A nanobody against a DUF3606 protein

The surface this nanobody covers is part helix and part loop, with hydrophobic patches set among charged side chains. It belongs to a DUF3606 domain-containing protein from Sphingobium herbicidovorans. All structures and binding effects here are computed, and however plausible, none has been measured.

Target: MASLNFRPTDENRAPPIPRDIKHVSLTSDLEVQYWSQRLQTSRRQLEEAVDRVGHNVKAVADYLDRNR

Starting nanobody: QVQLVESGGGLVQAGDSLTLSCAASGRTDNTQYMGWFRQHPGKEREFVASIDAVLDKTYYADSVKGRFTISRDDVKNMVYLQMNSLKPEDTAVYYCAALVGLRSPLTVEGYNYWGQGTQVTVSS

Predicted complex (target, then binder):
């Protein structure tokens, strides 16, 4: 559990925090970058999760945890 | 810009329980994680526990797992650390911290905002 790590990033390169942090939106590359890092997953897995359980961030995170 | 104020520290005996509180104020709506860290005398701050402010997932250092519980009250903007079965080696200054951004919630370097700390002393 203590092995959860984010990739170190230059603050100038970090994606902005979305205005709605309770729903996973993947309509731009910056949003995909943010959610991939936030949820420790790939674009493919994010798209699959959203397709299966919708955009609610808790539902997406739960799906990802079950399918890792 | 987040302000954090810890409370609840004190002197207790080994085996006792104690609850620390952290009041958060300011711009708290984009906080990603809240955490507790501690600093033993002469040592650097070390991770104790963190909670994902969006998903409510919790993380613990191995040394406190099973004895400490982090929780939060979103309505009151409070974060708590319930400490059970305290040992003399838990003696430290405990700090509340808030993380805004995409950095590790398990490291000192990840956290942007810090409280002033509250002393916990556990006598044998």
């Amino acid at each position: 559990m203590a092995s959860l790590n984010f990739r170190p990033t230059d603050e100038n390169r970090a994606p902005p925090i979305p205005r709605d942090i309770k729903h996973v939106s993947l309509t731009s590359d910056l949003e995909v970058q943010y959610w991939s890092q936030r949820l420790q997953t790939s674009r493919r897995q994010l798209e699959e999760a959203v397709d299966r359980v919708g955009h609610n961030v808790k539902a997406v995170a739960d799906y990802l945890d079950r399918n890792r | 810009q987040v302000q954090l104020v810890e409370s609840g520290g004190g002197l207790v005996q080994a085996g006792d329980s104690l609850t620390l509180s952290c009041a958060a104020s300011g711009r708290t709506d984009n906080t990603q994680y809240m955490g507790w860290f501690r600093q033993h005398p002469g040592k650097e701050r070390e991770f104790v526990a963190s909670i994902d402010a969006v998903l409510d997932k919790t993380y613990y250092a191995d040394s406190v797992k099973g004895r400490f519980t982090i929780s939060r009250d979103d309505v009151k903007n409070m974060v708590y650390l319930q400490m059970n079965s305290l040992k003399p080696e838990d003696t430290a200054v405990y700090y509340c911290a808030a993380l805004v951004g995409l950095r590790s919630p398990l490291t000192v370097e990840g956290y942007n905002y810090w409280g002033q700390g509250t002393q916990v002393t556990v006598s044998s």

Numbering runs sequentially along each chain, without an antibody scheme. Mutations are always in the binder, and each variant is built on the incumbent, the best design so far.

Problem. In CDR3, L102 packs against the target's P15, Y34, Q37 and R38. What does L102V do?

Solution. Predicted affinity is far lower, and no reliable pose emerges. Valine is probably too short to span this site.

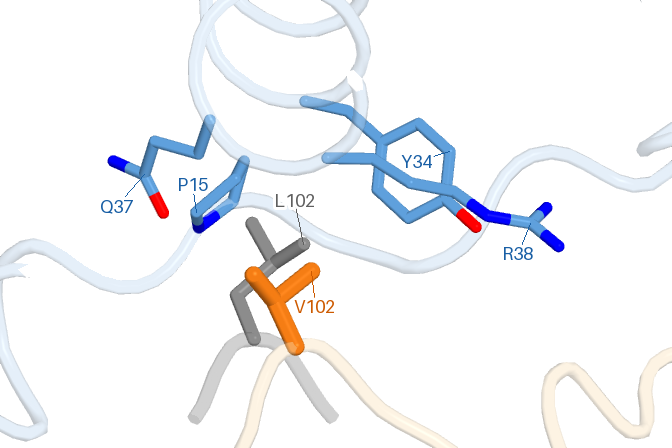
L102V beside target P15, Y34, Q37 and R38, with the old side chain gray, the new one orange and target residues blue. The close-ups each come from a single predicted structure, whose polar contacts are dashed; a bond that most other predictions lack is treated as absent in the text.

Problem. How does the longer L102M fare against those same four target residues?

Solution. It scores far below the incumbent, again without a dependable pose. Length alone seems insufficient, so leucine's branched shape may matter.

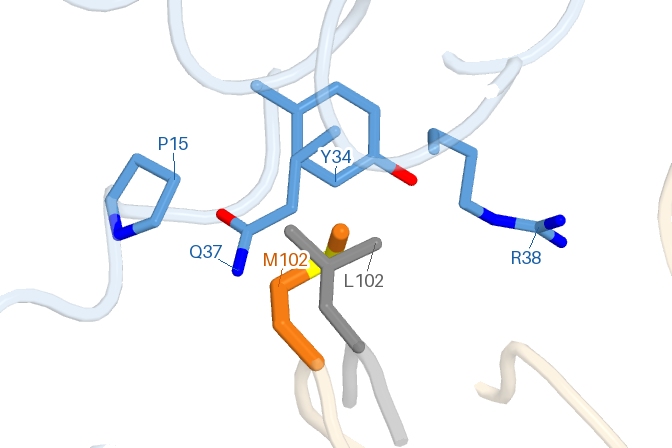
L102M with target P15, Y34, Q37 and R38.

Problem. P105 in CDR3 rests on the target's F6. What follows from P105L?

Solution. Predicted affinity is much lower, and the placement is uncertain. Leucine is also hydrophobic, but proline's ring may be needed to shape the loop.

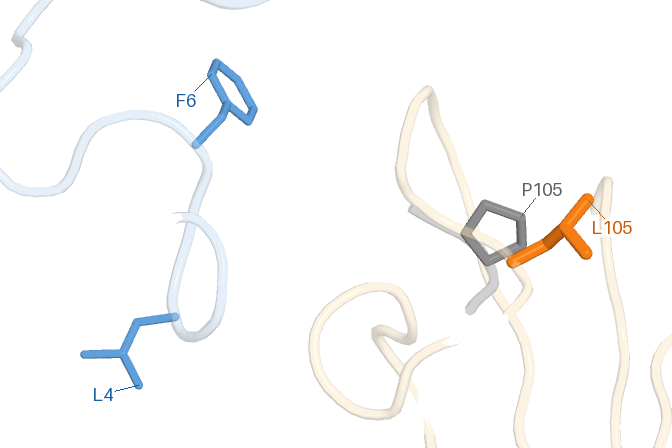
P105L with target L4 and F6.

Problem. Next along, L106 packs against the target's L4. What about L106V?

Solution. The variant scores far below the incumbent, with no trustworthy pose. Valine branches close to the backbone, which may suit this loop poorly.

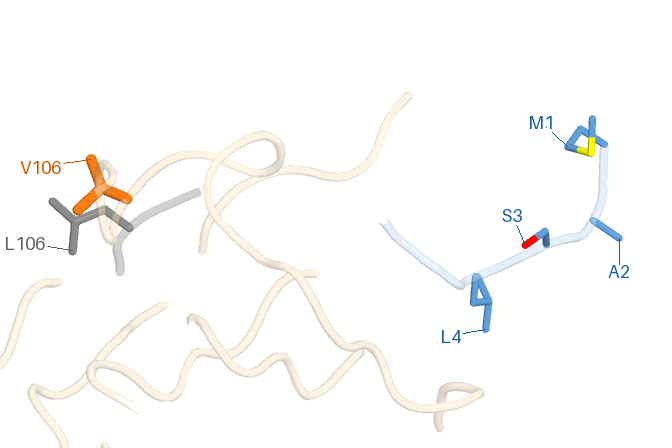
L106V with target M1, A2, S3 and L4.

Problem. N30 in CDR1 and G101 in CDR3 graze the target's I17, while K57 in CDR2 forms a salt bridge with its D65. What happens with N30T, K57T and G101P together?

Solution. Predicted affinity is far lower, and the pose is unresolved. Threonine cannot make the salt bridge and proline restricts the backbone, but the effects cannot be separated.

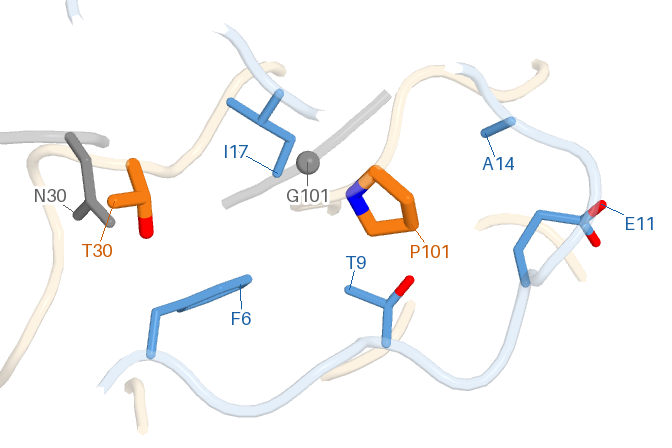
G101P and N30T with target F6, T9, E11, A14 and I17.

Problem. R103 in CDR3 only brushes the target's F6. How does R103V compare?

Solution. It scores far below the incumbent and has no reliable pose. So faint a contact does not explain this; valine may disturb the loop beside L102.

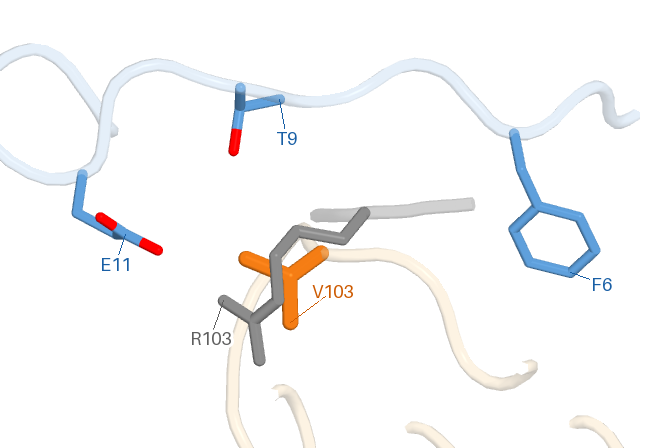
R103V with target F6, T9 and E11.

Problem. Q32 in CDR1 hydrogen-bonds to the target's Y34 and R38. What does Q32N, one methylene shorter, do?

Solution. Predicted affinity is higher, and this becomes the incumbent. N32 keeps both hydrogen bonds and also packs against R38, while the binder's Y33 stops packing there. The shorter amide probably fits more snugly.

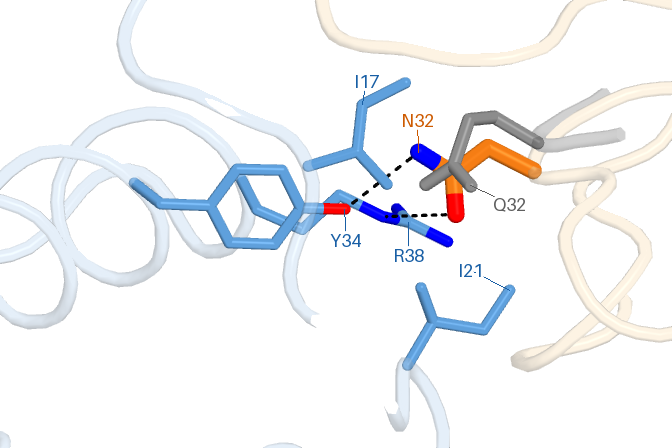
Q32N with target I17, I21, Y34 and R38.

Problem. D29 in CDR1 grazes the target's I21, N32 bonds to its Y34 and R38, and L102 fills the site described earlier. What comes of D29Y, N32E and L102I?

Solution. The trio scores far below the incumbent, without a credible pose. Isoleucine failing would fit the other results at 102, but any of the three could be responsible.

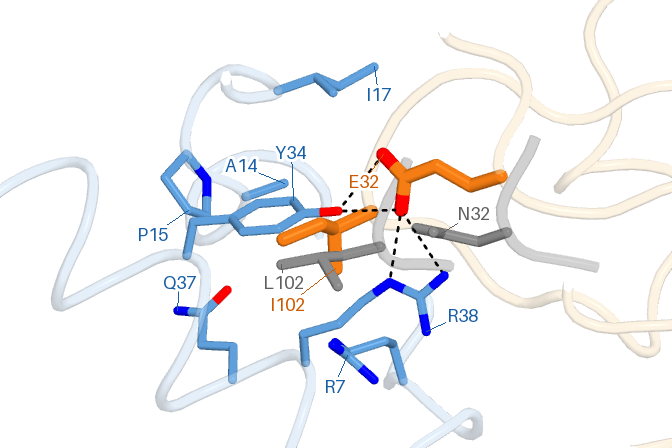
L102I and N32E with target R7, A14, P15, I17, Y34, Q37 and R38.

Problem. N30 now lies in light contact with the target's I21. What is the effect of N30L?

Solution. It scores above the incumbent and replaces it. L30 lightly touches target I17, P18, R19 and I21, and the binder's K57 bridge to D65 registers anew. Leucine plausibly suits this largely hydrophobic loop better than an amide does.

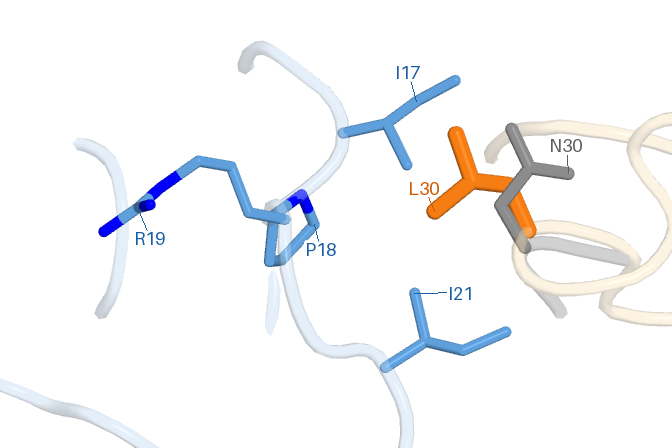
N30L with target I17, P18, R19 and I21.

Problem. N32 bonds to target Y34 and R38, whereas A53 in CDR2 and T107 in CDR3 have no lasting contact. What do N32Q, A53L and T107R do together?

Solution. Predicted affinity is lower. Q32 retains the hydrogen bonds but loses the packing on R38, and the other two still make no stable contact. This fits the earlier preference for asparagine, though the reversal is not isolated.

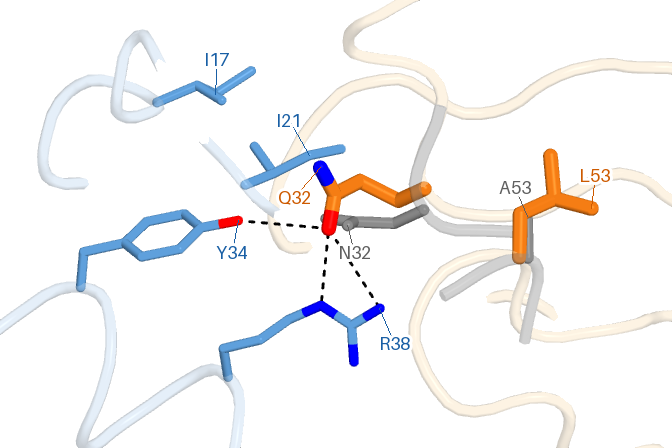
N32Q and A53L with target I17, I21, Y34 and R38.

Problem. Y59 in CDR2 packs against the target's L4. How does Y59R fare?

Solution. Predicted affinity is about unchanged, and the incumbent stays. R59 has no persistent contact, suggesting that the tyrosine's packing contributes little.

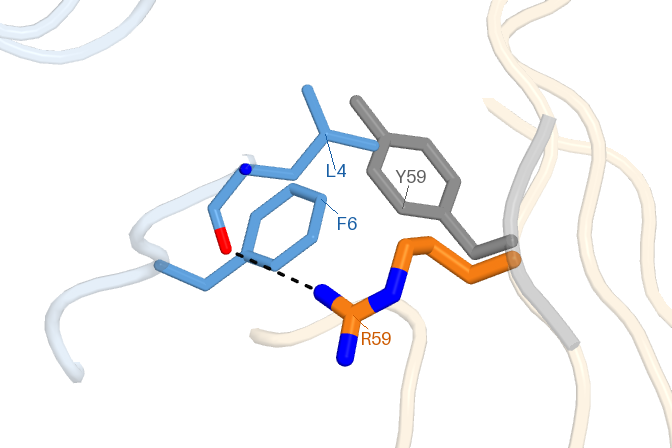
Y59R with target L4 and F6.

Problem. D29 skims the target's I21, Y33 in CDR1 hydrogen-bonds to its R38, and Y59 rests on its L4. What follows from D29Y, Y33W and Y59M?

Solution. This variant scores far below the incumbent, its pose uncertain. Tryptophan lacks tyrosine's hydroxyl and is bulkier, but D29Y, also present in an earlier losing variant, is another suspect.

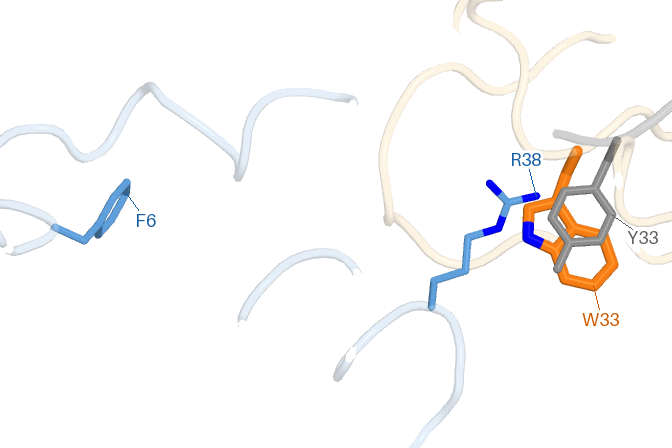
Y33W with target F6 and R38.

Problem. G101 makes only glancing contact with the target's I17. What does G101L do?

Solution. Predicted affinity is far lower, with no dependable pose. The position may lack room for a side chain, or need a backbone conformation that favors glycine.

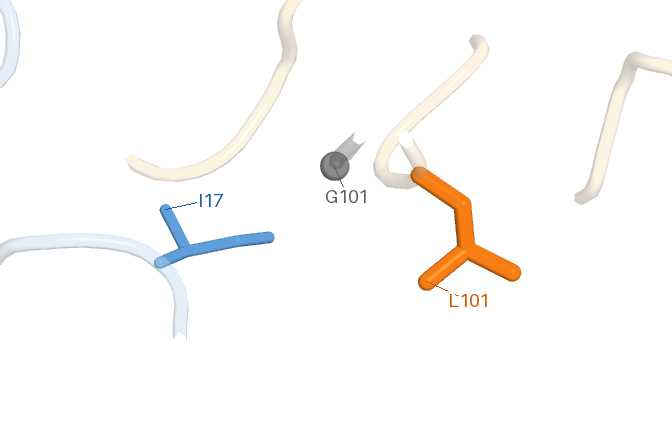
G101L with target I17.

Problem. T31 in CDR1 just reaches the target's I21. And T31R?

Solution. It scores far below the incumbent and cannot be placed reliably. The contacts offer no explanation, though a long, charged side chain might upset CDR1.

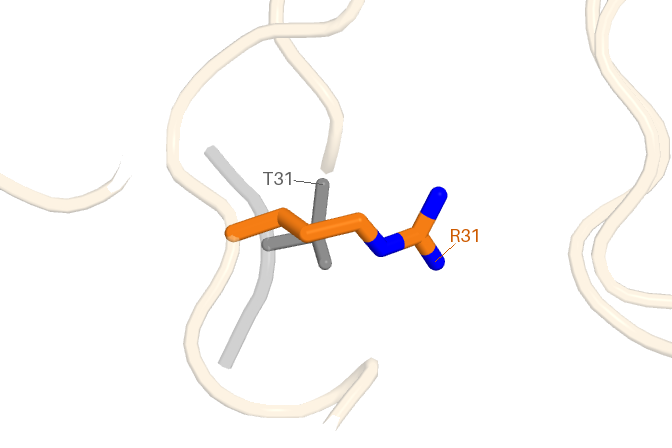
T31R, with no target residue near enough to draw.

Problem. T58 in CDR2 and T107 make no lasting contact, and R103 brushes the target's F6. What happens with T58L, R103G and T107R?

Solution. Predicted affinity is higher, and all three pass into the new incumbent. None touches the target consistently, and the binder's Y59 leaves L4, so contacts do not explain the gain. Glycine may relax CDR3 where valine did not, but no single mutation can be credited.

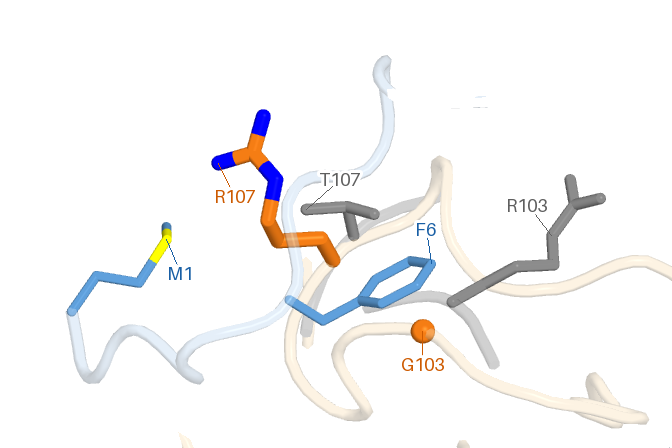
R103G and T107R with target M1 and F6.

Problem. L106 now packs against the target's A2. How does L106M compare?

Solution. It scores about level with the incumbent, which is kept. M106 has no stable contact, so that packing seems dispensable. The earlier loss with valine may reflect loop shape, although the background differed.

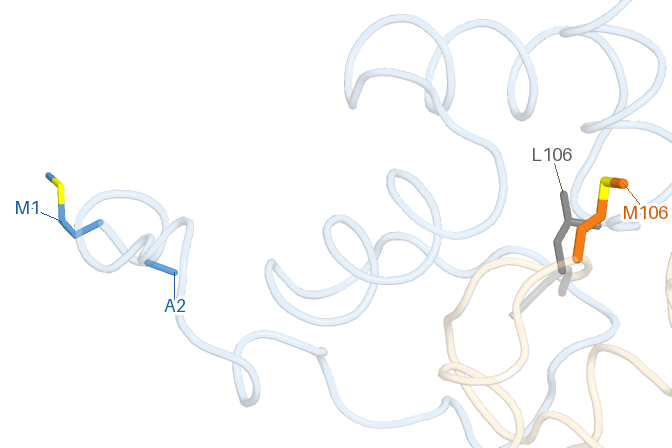
L106M with target M1 and A2.

Problem. Y33 hydrogen-bonds to the target's R38. What does Y33N do?

Solution. Predicted affinity is much lower. N33 makes no consistent contact; asparagine can form hydrogen bonds but is probably too short to reach.

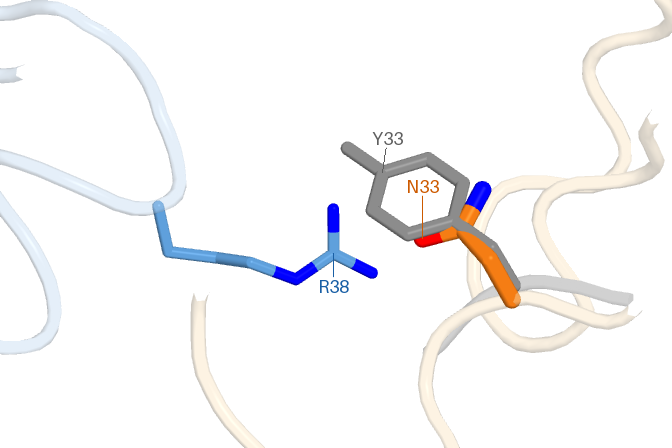
Y33N with target R38.

The best design carries N30L, Q32N, T58L, R103G and T107R. Its predicted affinity is far higher than the starting nanobody's, and its interface is modelled with confidence.

Final nanobody: QVQLVESGGGLVQAGDSLTLSCAASGRTDLTNYMGWFRQHPGKEREFVASIDAVLDKLYYADSVKGRFTISRDDVKNMVYLQMNSLKPEDTAVYYCAALVGLGSPLRVEGYNYWGQGTQVTVSS

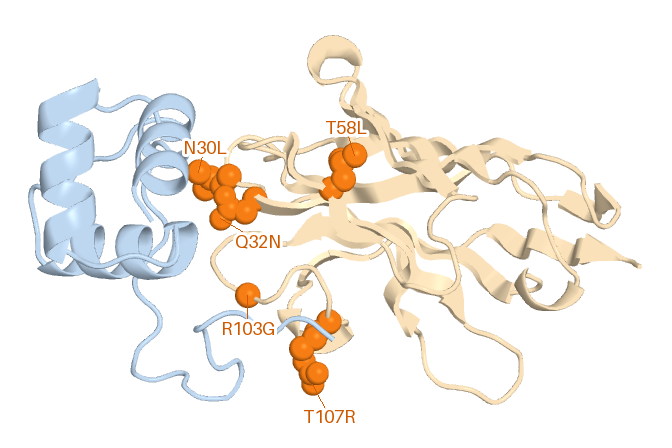
The final complex, with the target pale blue, the binder pale orange and side chains changed from the start as orange spheres.

The predictions favor a binder that surrounds the target's helical R38. The binder's N32 offers a short amide to R38 and Y34, Y33 a far-reaching hydrogen bond, and D52 a negative charge, while L102 packs against P15, Y34, Q37 and R38. Nearby, hydrophobic L30 and V54 meet the target's loop residues I17 and I21. The binder's L55 covers target V57, K58 and A61, and its D56 and K57 pair with target K58 and D65. Positions 52 and 54 to 57 were never mutated singly, so their roles rest on the modelled contacts.

The predictions also favor keeping the binder's G101 and P105, and avoiding any of the tested replacements for L102 or Y33, valine at 103 or 106, and arginine at 31. Packing against the target's A2 and L4 appears to matter much less than a precise fit around R38.